# Reshaping a minibinder against a ChsH2 OB-fold protein

A tryptophan sits among the strands of this binding site, near a loop rich in arginine. It belongs to the target, a bacterial ChsH2 C-terminal OB-fold domain-containing protein. Nothing here is measured: every structure and every effect on binding is a model's prediction.

Target: MSASGPQSQTSPGGAGVLTAPYTLEYTYRRSTGPLIGRFLAGLQEGRILGVRTRGGEVLVPPPEYAPGTGEALGELVEVAPTGVVTTWAWVREPRSRDPLSHPFAWALVRLDGATSGMLHVVDAGQPEEMSTGMRVRVRWREAREGSIRDIACFEPCEATP

Starting binder: GYSIRIERLAPGEFDIEASDGRETLEHPIYDPHALVSARALSEAELIEIAEGLSDFEFVLNPR

Structure prediction before any mutation:
């Protein structure tokens, strides 16, 4: 377990907490094909599609093949436009190419009905309004074109009882 | 495939870079200031974000 080795060398000026720069690199595959096209067309219609695996998982966005088995996938199913934030990071100074011009969170959102998370923007207003497990809902663009931008952002919503 | 690089710049501040083997993808979440105000993220959470960014870029620009 080379990654869990001894403490890295760091500045001795730290207050007893060791901080070290490190780099972690992973490689993974993505595929293109008809399921992603259907997903994007679905967004244009205000629908979010996932794909069901033989194991009963529902993956969003839909890959063409199951990640663990390589099983070819094709059973598209609709998932809810609401869900929970599983992981997030706050953007304090949006760039000109960002979806919003004011601060926001990049978040993985697990939509109700899905087993995987989907990355998108949460417009929470302030970073203190972000929390893991919080409920969010889609805010759709008014004029949609069949792209991920058809989801304008996610926004906080009340917990469903 | 994609390669994802995560570099810790300071406590709670990270730089994430994704590449599809042809060019380095430039994404707003790679801005160190974007991550400074976030809660401390574990390596697993950073990997999940970085992988989601690769899927986001793929979905945004299907080829």
């Amino acid at each position: 377990m080379s990654a869990s080795g001894p403490q890295s060398q760091t500045s001795p000026g730290g207050a007893g907490v060791l901080t070290a720069p490190y780099t972690l690199e992973y490689t993974y595959r993505r595929s293109t094909g008809p399921l992603i096209g259907r997903f994007l067309a679905g967004l244009q219609e205000g629908r979010i599609l996932g794909v069901r695996t033989r194991g009963g998982e529902v993956l969003v966005p839909p890959p063409e093949y199951a990640p663990g088995t390589g099983e070819a996938l094709g059973e598209l199913v609709e998932v809810a436009p609401t869900g929970v934030v599983t992981t997030w990071a706050w953007v304090r100074e949006p760039r000109s190419r960002d979806p919003l011009s004011h601060p926001f969170a990049w978040a993985l959102v697990r939509l109700d009905g899905a087993t995987s998370g989907m990355l998108h923007v949460v417009d929470a207003g302030q970073p203190e309004e972000m929390s893991t497990g919080m409920r969010v809902r889609v805010r759709w663009r008014e004029a949609r074109e069949g792209s991920i931008r058809d989801i304008a952002c996610f926004e906080p919503c009340e917990a469903t009882p | 495939g994609y390669s994802i690089r995560i570099e810790r710049l300071a406590p709670g501040e990270f730089d994430i870079e994704a590449s599809d083997g042809r060019e380095t993808l430039e994404h707003p979440i790679y801005d160190p200031h974007a991550l400074v105000s976030a809660r401390a993220l574990s390596e697993a959470e950073l990997i999940e974000i970085a992988e989601g960014l690769s899927d986001f870029e793929f979905v945004l620009n299907p080829r």

The binder's first strand pairs with the target's Y22 to Y28 stretch, while its third strand and helix reach target W106. Changes always refer to the binder, and each mutant is compared with the parent sequence, the best design so far.

## D55E+F56Y

My guess from the modelling is that D55E+F56Y strengthens binding. On the helix, D55 only grazes target Y28; the longer glutamate hydrogen-bonds to it and forms a salt bridge with target R30. Y56 keeps phenylalanine's contacts with target W106, H120 and I148, loses L119 and adds a hydrogen bond to R149. Either change could be responsible, and both are carried forward.

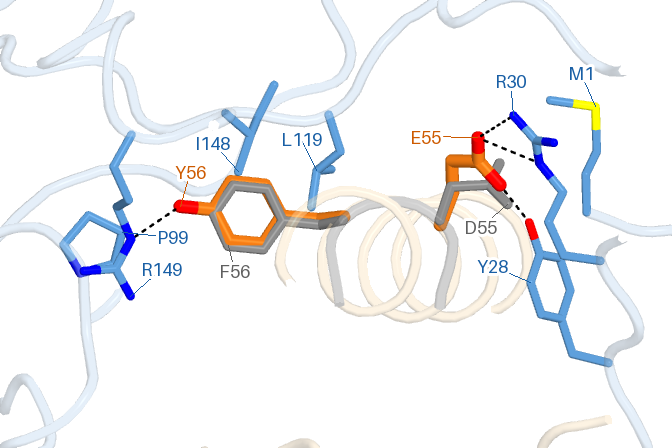
F56Y and D55E near target Y28, R30 and R149, with old side chains gray, new ones orange and target residues blue. The close-ups each come from a single predicted structure, whose polar contacts are dashed; the discussion ignores those that don't recur across predictions.

## P32L+R39W+E48A

With P32L+R39W+E48A, predicted binding ends up far worse, and no reliable complex emerges. Loop residue R39 gives up an arginine that hydrogen-bonds to target W88's backbone. Loop P32 has no lasting contact and helix E48 only slight ones. The parent sequence stays.

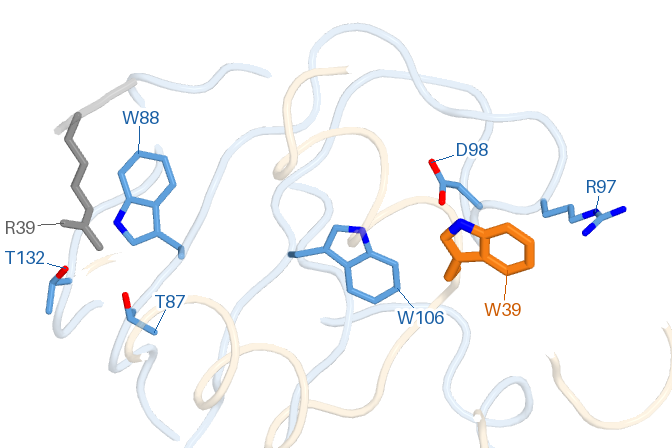
R39W near target T87 and W88, overlaid on the parent's pose.

## E43W+L53E

Computed affinity drops sharply for E43W+L53E, whose placement is uncertain. On the helix, E43 hydrogen-bonds to target Y22, and L53 rests against target W106 and L119. Losing that bond or putting charge on a greasy patch could each be costly.

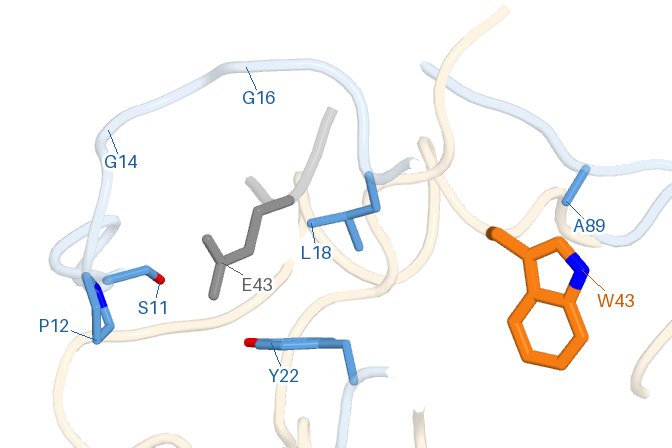
E43W near target L18 and Y22, overlaid on the parent's pose.

## A34F+E43Y

Should A34F+E43Y be made, recognition is expected to deteriorate badly, with no dependable docking. Loop A34 has no regular contact. An aromatic ring again replaces the glutamate bonded to target Y22, casting suspicion on position 43.

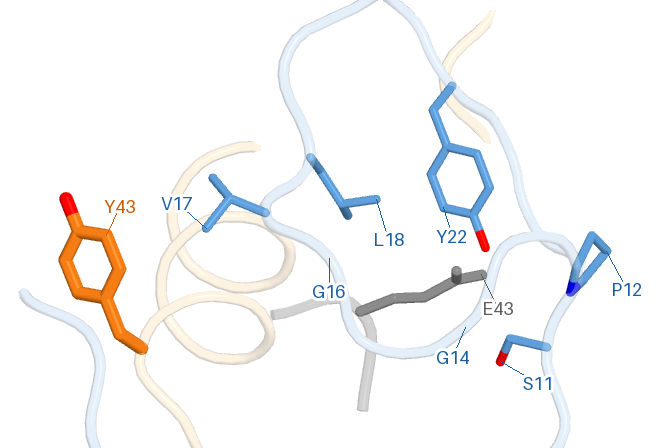
E43Y near target L18 and Y22, overlaid on the parent's pose.

## V36Y+F58I

The model suggests that V36Y+F58I greatly weakens binding, and it cannot settle on a complex. Loop V36 has no stable contact, whereas helix F58 lies against target R30, S31 and T32. Isoleucine may cover that surface poorly.

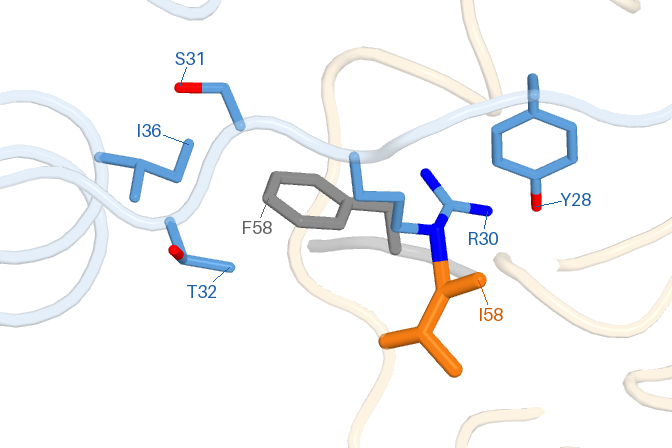
F58I near target R30, S31 and T32.

## R5W+E7W+A40W

As for R5W+E7W+A40W, predicted binding is far worse and the geometry doubtful. On the first strand, R5 forms a salt bridge with target E25, which tryptophan cannot replace. Neighbouring E7 makes little contact, and loop A40 none that persists.

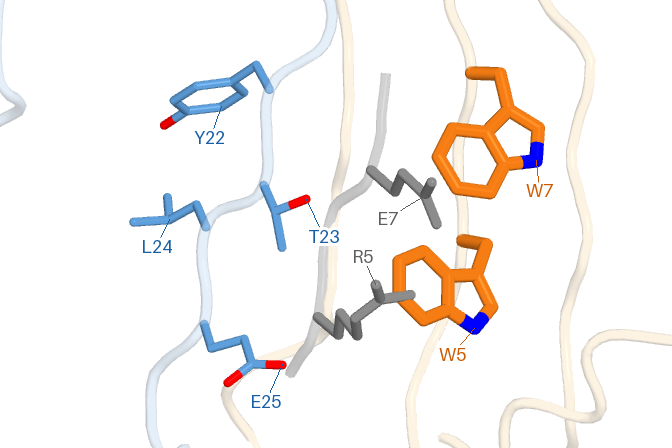
R5W and E7W near target Y22 to E25, overlaid on the parent's pose.

## F14Y+P32L

Computed affinity falls steeply with F14Y+P32L, which finds no trustworthy placement. Neither second-strand F14 nor loop P32 touches the target consistently, so contacts offer no explanation. Proline restricts the backbone and may hold this loop in shape.

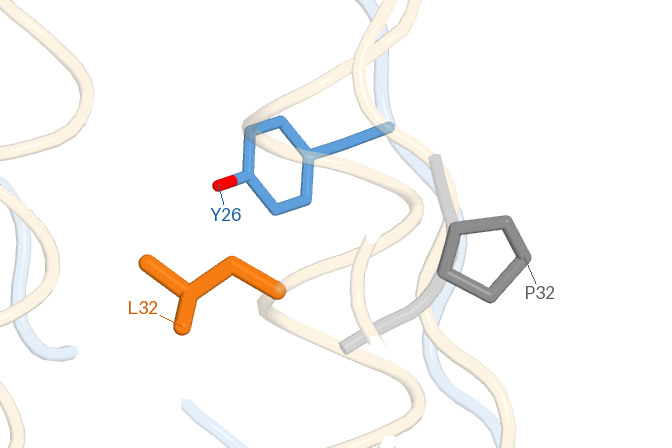
P32L with target Y26, overlaid on the parent's pose.

## E23R+L25F+E45D

With E23R+L25F+E45D, recognition is predicted to improve greatly. On the third strand, F25 reaches target R95, which leucine did not; aromatic rings stack well against arginine. Loop position 23 stays clear of the target, and helix position 45 still just brushes target T87.

Elsewhere, binder H27 gains contact with target V91 and a hydrogen bond to D98, while binder E55 and Y56 lose their hydrogen bonds. No single change can take the credit, and all three join the parent sequence.

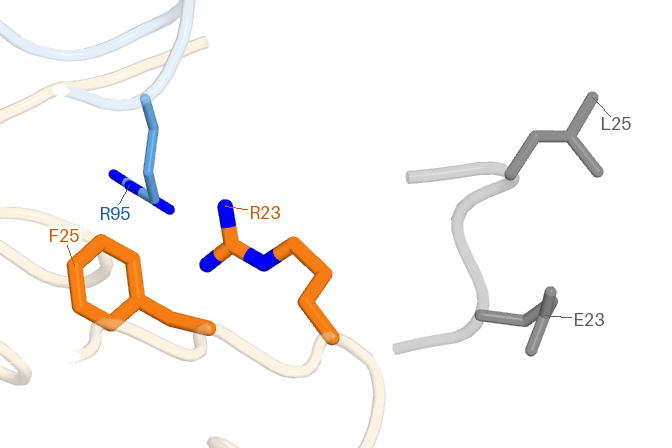
L25F and E23R with target R95, the old binder overlaid on the new pose.

## E51K+N61D

My reading of the prediction is that E51K+N61D leaves binding about unchanged. On the helix, K51 still touches target Y26 but loses glutamate's hydrogen bond to it and the contact with Y28. In the tail, D61 adds a salt bridge to target R149. Gains and losses may cancel, and neither change is kept.

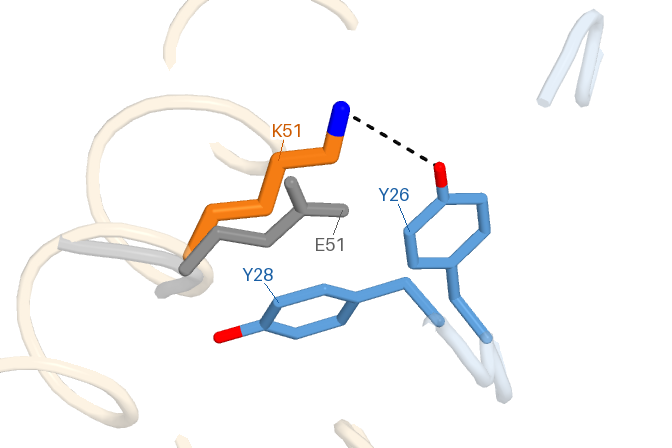
E51K near target Y26 and Y28.

## F14Y+L35P

As for F14Y+L35P, the binder is modelled as binding about as well as before. Position 14 trades a faint contact with target Y22 for one with L18, and loop P35 newly meets target T19. The parent sequence stays, but tolerance of F14Y points toward P32L as the earlier problem.

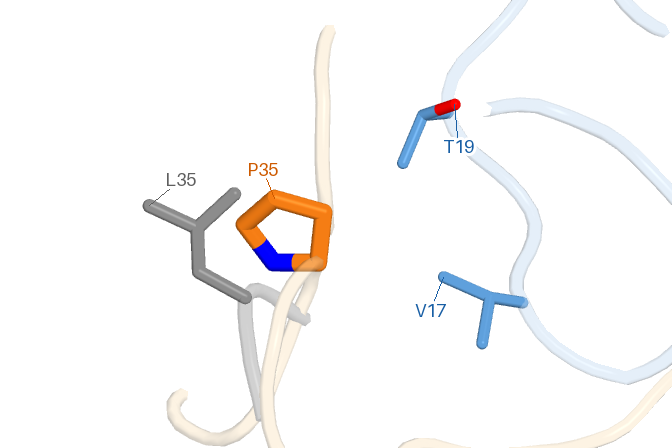
L35P near target V17 and T19.

## E43L+N61D

Predicted affinity plunges for E43L+N61D, and the docking is unreliable. In this parent, E43 lies against target L24 and N61 against R149. Since N61D was tolerated before, E43L is the likelier cause. All three replacements tried at 43 are uncharged and hydrophobic, suggesting that its acidic side chain matters.

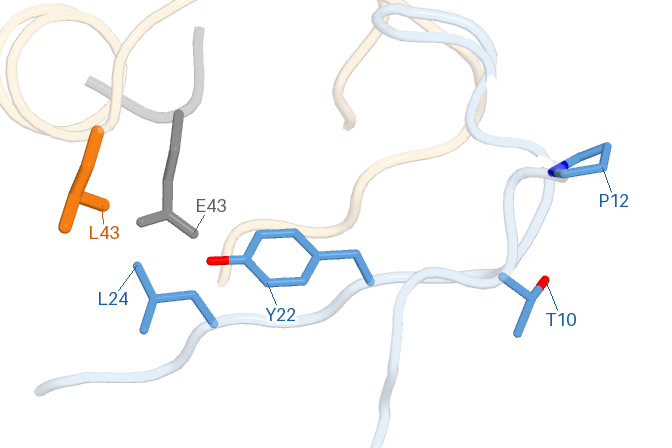
E43L near target Y22 and L24, overlaid on the parent's pose.

## A34I+I47L+Y56W

Should A34I+I47L+Y56W be made, predicted recognition deteriorates severely. Loop position 34 remains out of contact. On the helix, L47 keeps target Y26 but loses L24, while W56 adds target P99 and R149. The binder shifts, and its third strand loses contacts with target W90, V91 and R95. The larger ring may be levering it out of place.

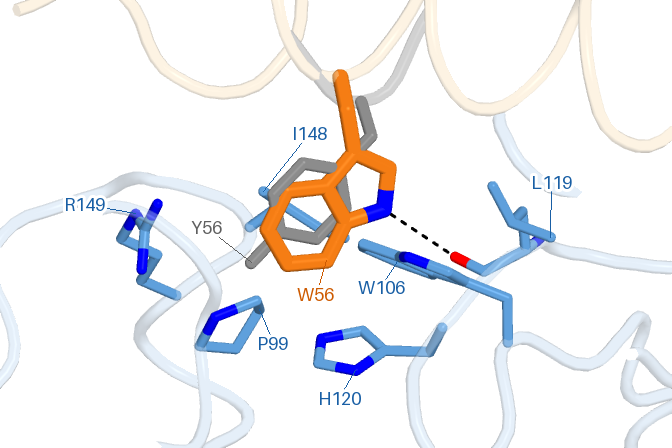
Y56W near target P99, W106, H120, I148 and R149.

## E26R+E51K

The calculation suggests that E26R+E51K leaves binding essentially unchanged. Third-strand position 26 hydrogen-bonds to target R95 through its backbone, which survives the charge reversal. K51 touches target Y26 and Y28 without glutamate's hydrogen bond, so that bond appears dispensable. Neither change is kept.

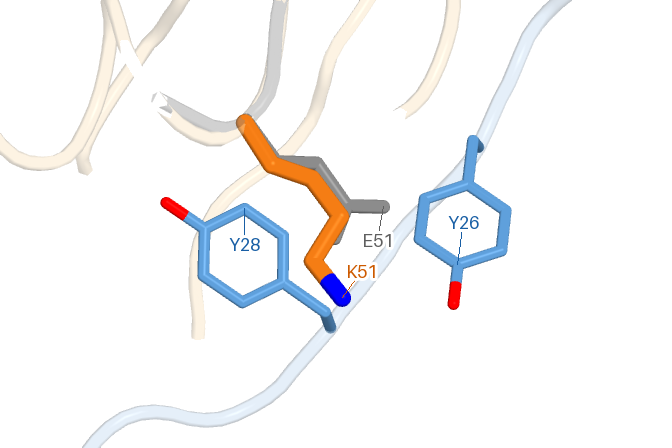
E51K beside target Y26 and Y28.

## S37A+E51K

With S37A+E51K, predicted binding ends up far worse, without a credible complex. E51K has twice been tolerated beside target Y26, which implicates S37A. Loop S37 merely skims target A15, so its contacts do not explain this; its hydroxyl might support the loop.

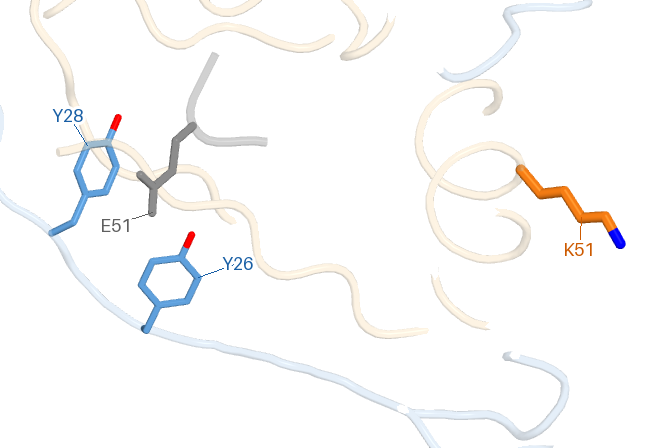
E51K near target Y26 and Y28, overlaid on the parent's pose.

## I6F+F14E+V36F

Computed affinity is far lower for I6F+F14E+V36F, and its position is unresolved. First-strand I6 pairs with and leans on target L24, where a ring may not fit. F14E puts charge on the second strand near target Y22, and V36F enlarges a loop residue without lasting contacts. Any could contribute.

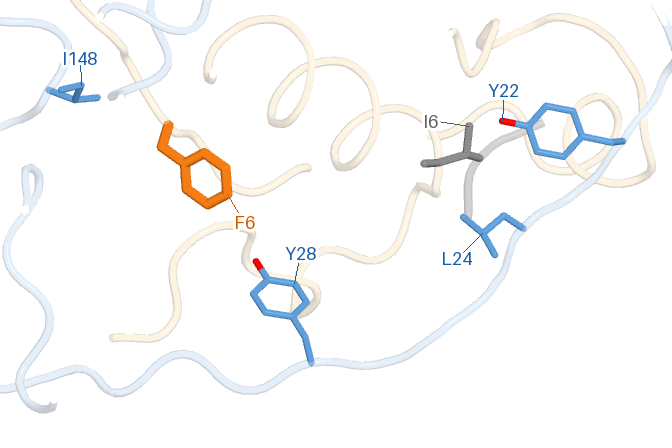
I6F near target Y22 and L24, overlaid on the parent's pose.

## R8E+E26S+L60F

Under R8E+E26S+L60F, recognition is expected to deteriorate. First-strand E8 still pairs with target Y22 but loses arginine's hydrogen bond to the backbone of target A20. S26 retains the backbone bond to target R95. In the tail, F60 keeps leucine's contacts with target I36, F39, P61 and I148 and adds R30 and L40. Extra contact evidently does not guarantee a better prediction.

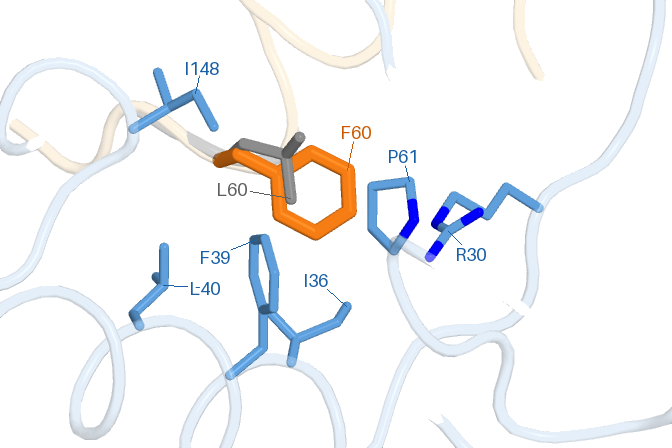
L60F among target R30, I36, F39, L40, P61 and I148.

## S54V+N61D

My guess from the model is that S54V+N61D strengthens binding. On the helix, V54 replaces serine's hydrogen bond to target Y28 with nonpolar contact, and binder E55 regains its bond to that tyrosine. D61 hydrogen-bonds to target S147 and forms a salt bridge with R149, although binder F25 leaves target R95. N61D brought no net gain alongside E51K, so valine may matter, but neither is tested alone. Both enter the parent sequence.

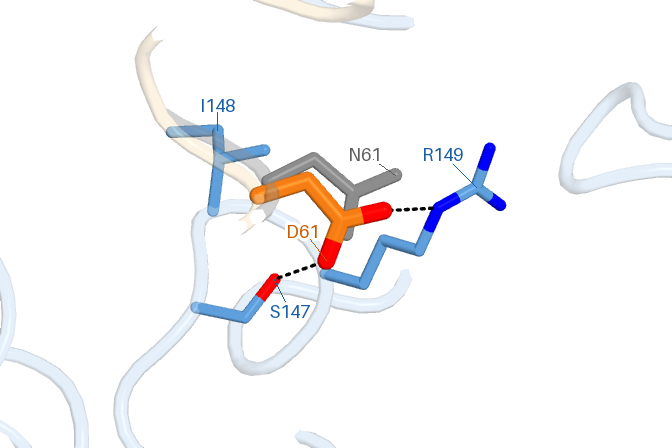
N61D near target S147, I148 and R149.

## Y30W+D45L

As for Y30W+D45L, predicted binding is far worse, with no convincing arrangement. Third-strand Y30 pairs with target W90's backbone and rests against W90 and R92, where tryptophan may be too bulky. Leucine also removes the helix charge beside target T87. Neither change is kept.

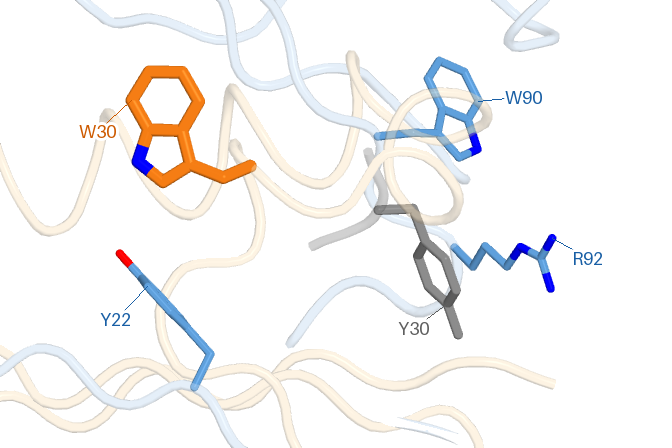
Y30W near target W90 and R92, overlaid on the parent's pose.

## What this target wants

The best design carries E23R+L25F+E45D+S54V+D55E+F56Y+N61D. It is predicted to bind far better than the start, with a confidently modelled interface.

Final binder: GYSIRIERLAPGEFDIEASDGRRTFEHPIYDPHALVSARALSEADLIEIAEGLVEYEFVLDPR

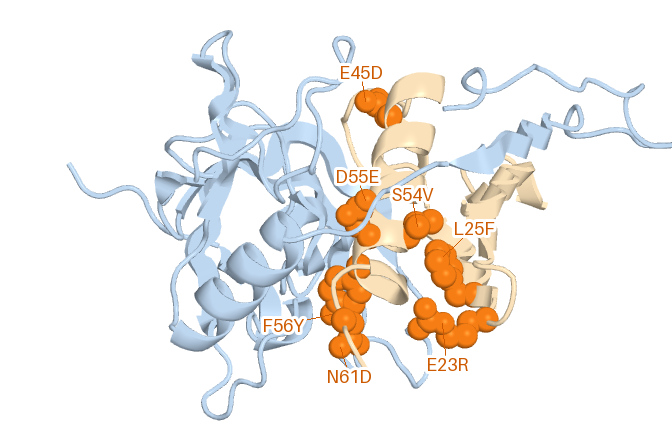
The final complex, with the target pale blue, the binder pale orange and side chains that differ from the start as orange spheres.

The predictions favor backbone pairing at two places: binder Y2, I4, I6 and R8 along target Y22 to Y28, and binder Y30 against target W90. Between the binder's strands and the target, R5 meets target E25, R8 reaches target A20, and H27 hydrogen-bonds to target R95, D98 and W106.

They also favor moderately sized nonpolar side chains: binder I47 on target L24 and Y26, V54 on target Y28, L53 on target W106 and L119, and L60 against target I36, F39, L40 and I148. Binder Y56 supplies a ring beside target W106 and H120. Acids suit the target's arginines, with binder E55 at R30, E57 at R95 and R97, and D61 at R149, while binder E43 hydrogen-bonds to target Y22.

Binder positions 26 and 51 appear tolerant of charge reversal. The predictions disfavor hydrophobic replacements for E43, disturbing loop residues P32 and S37, and adding tryptophans, though these lessons all come from changes made in combination.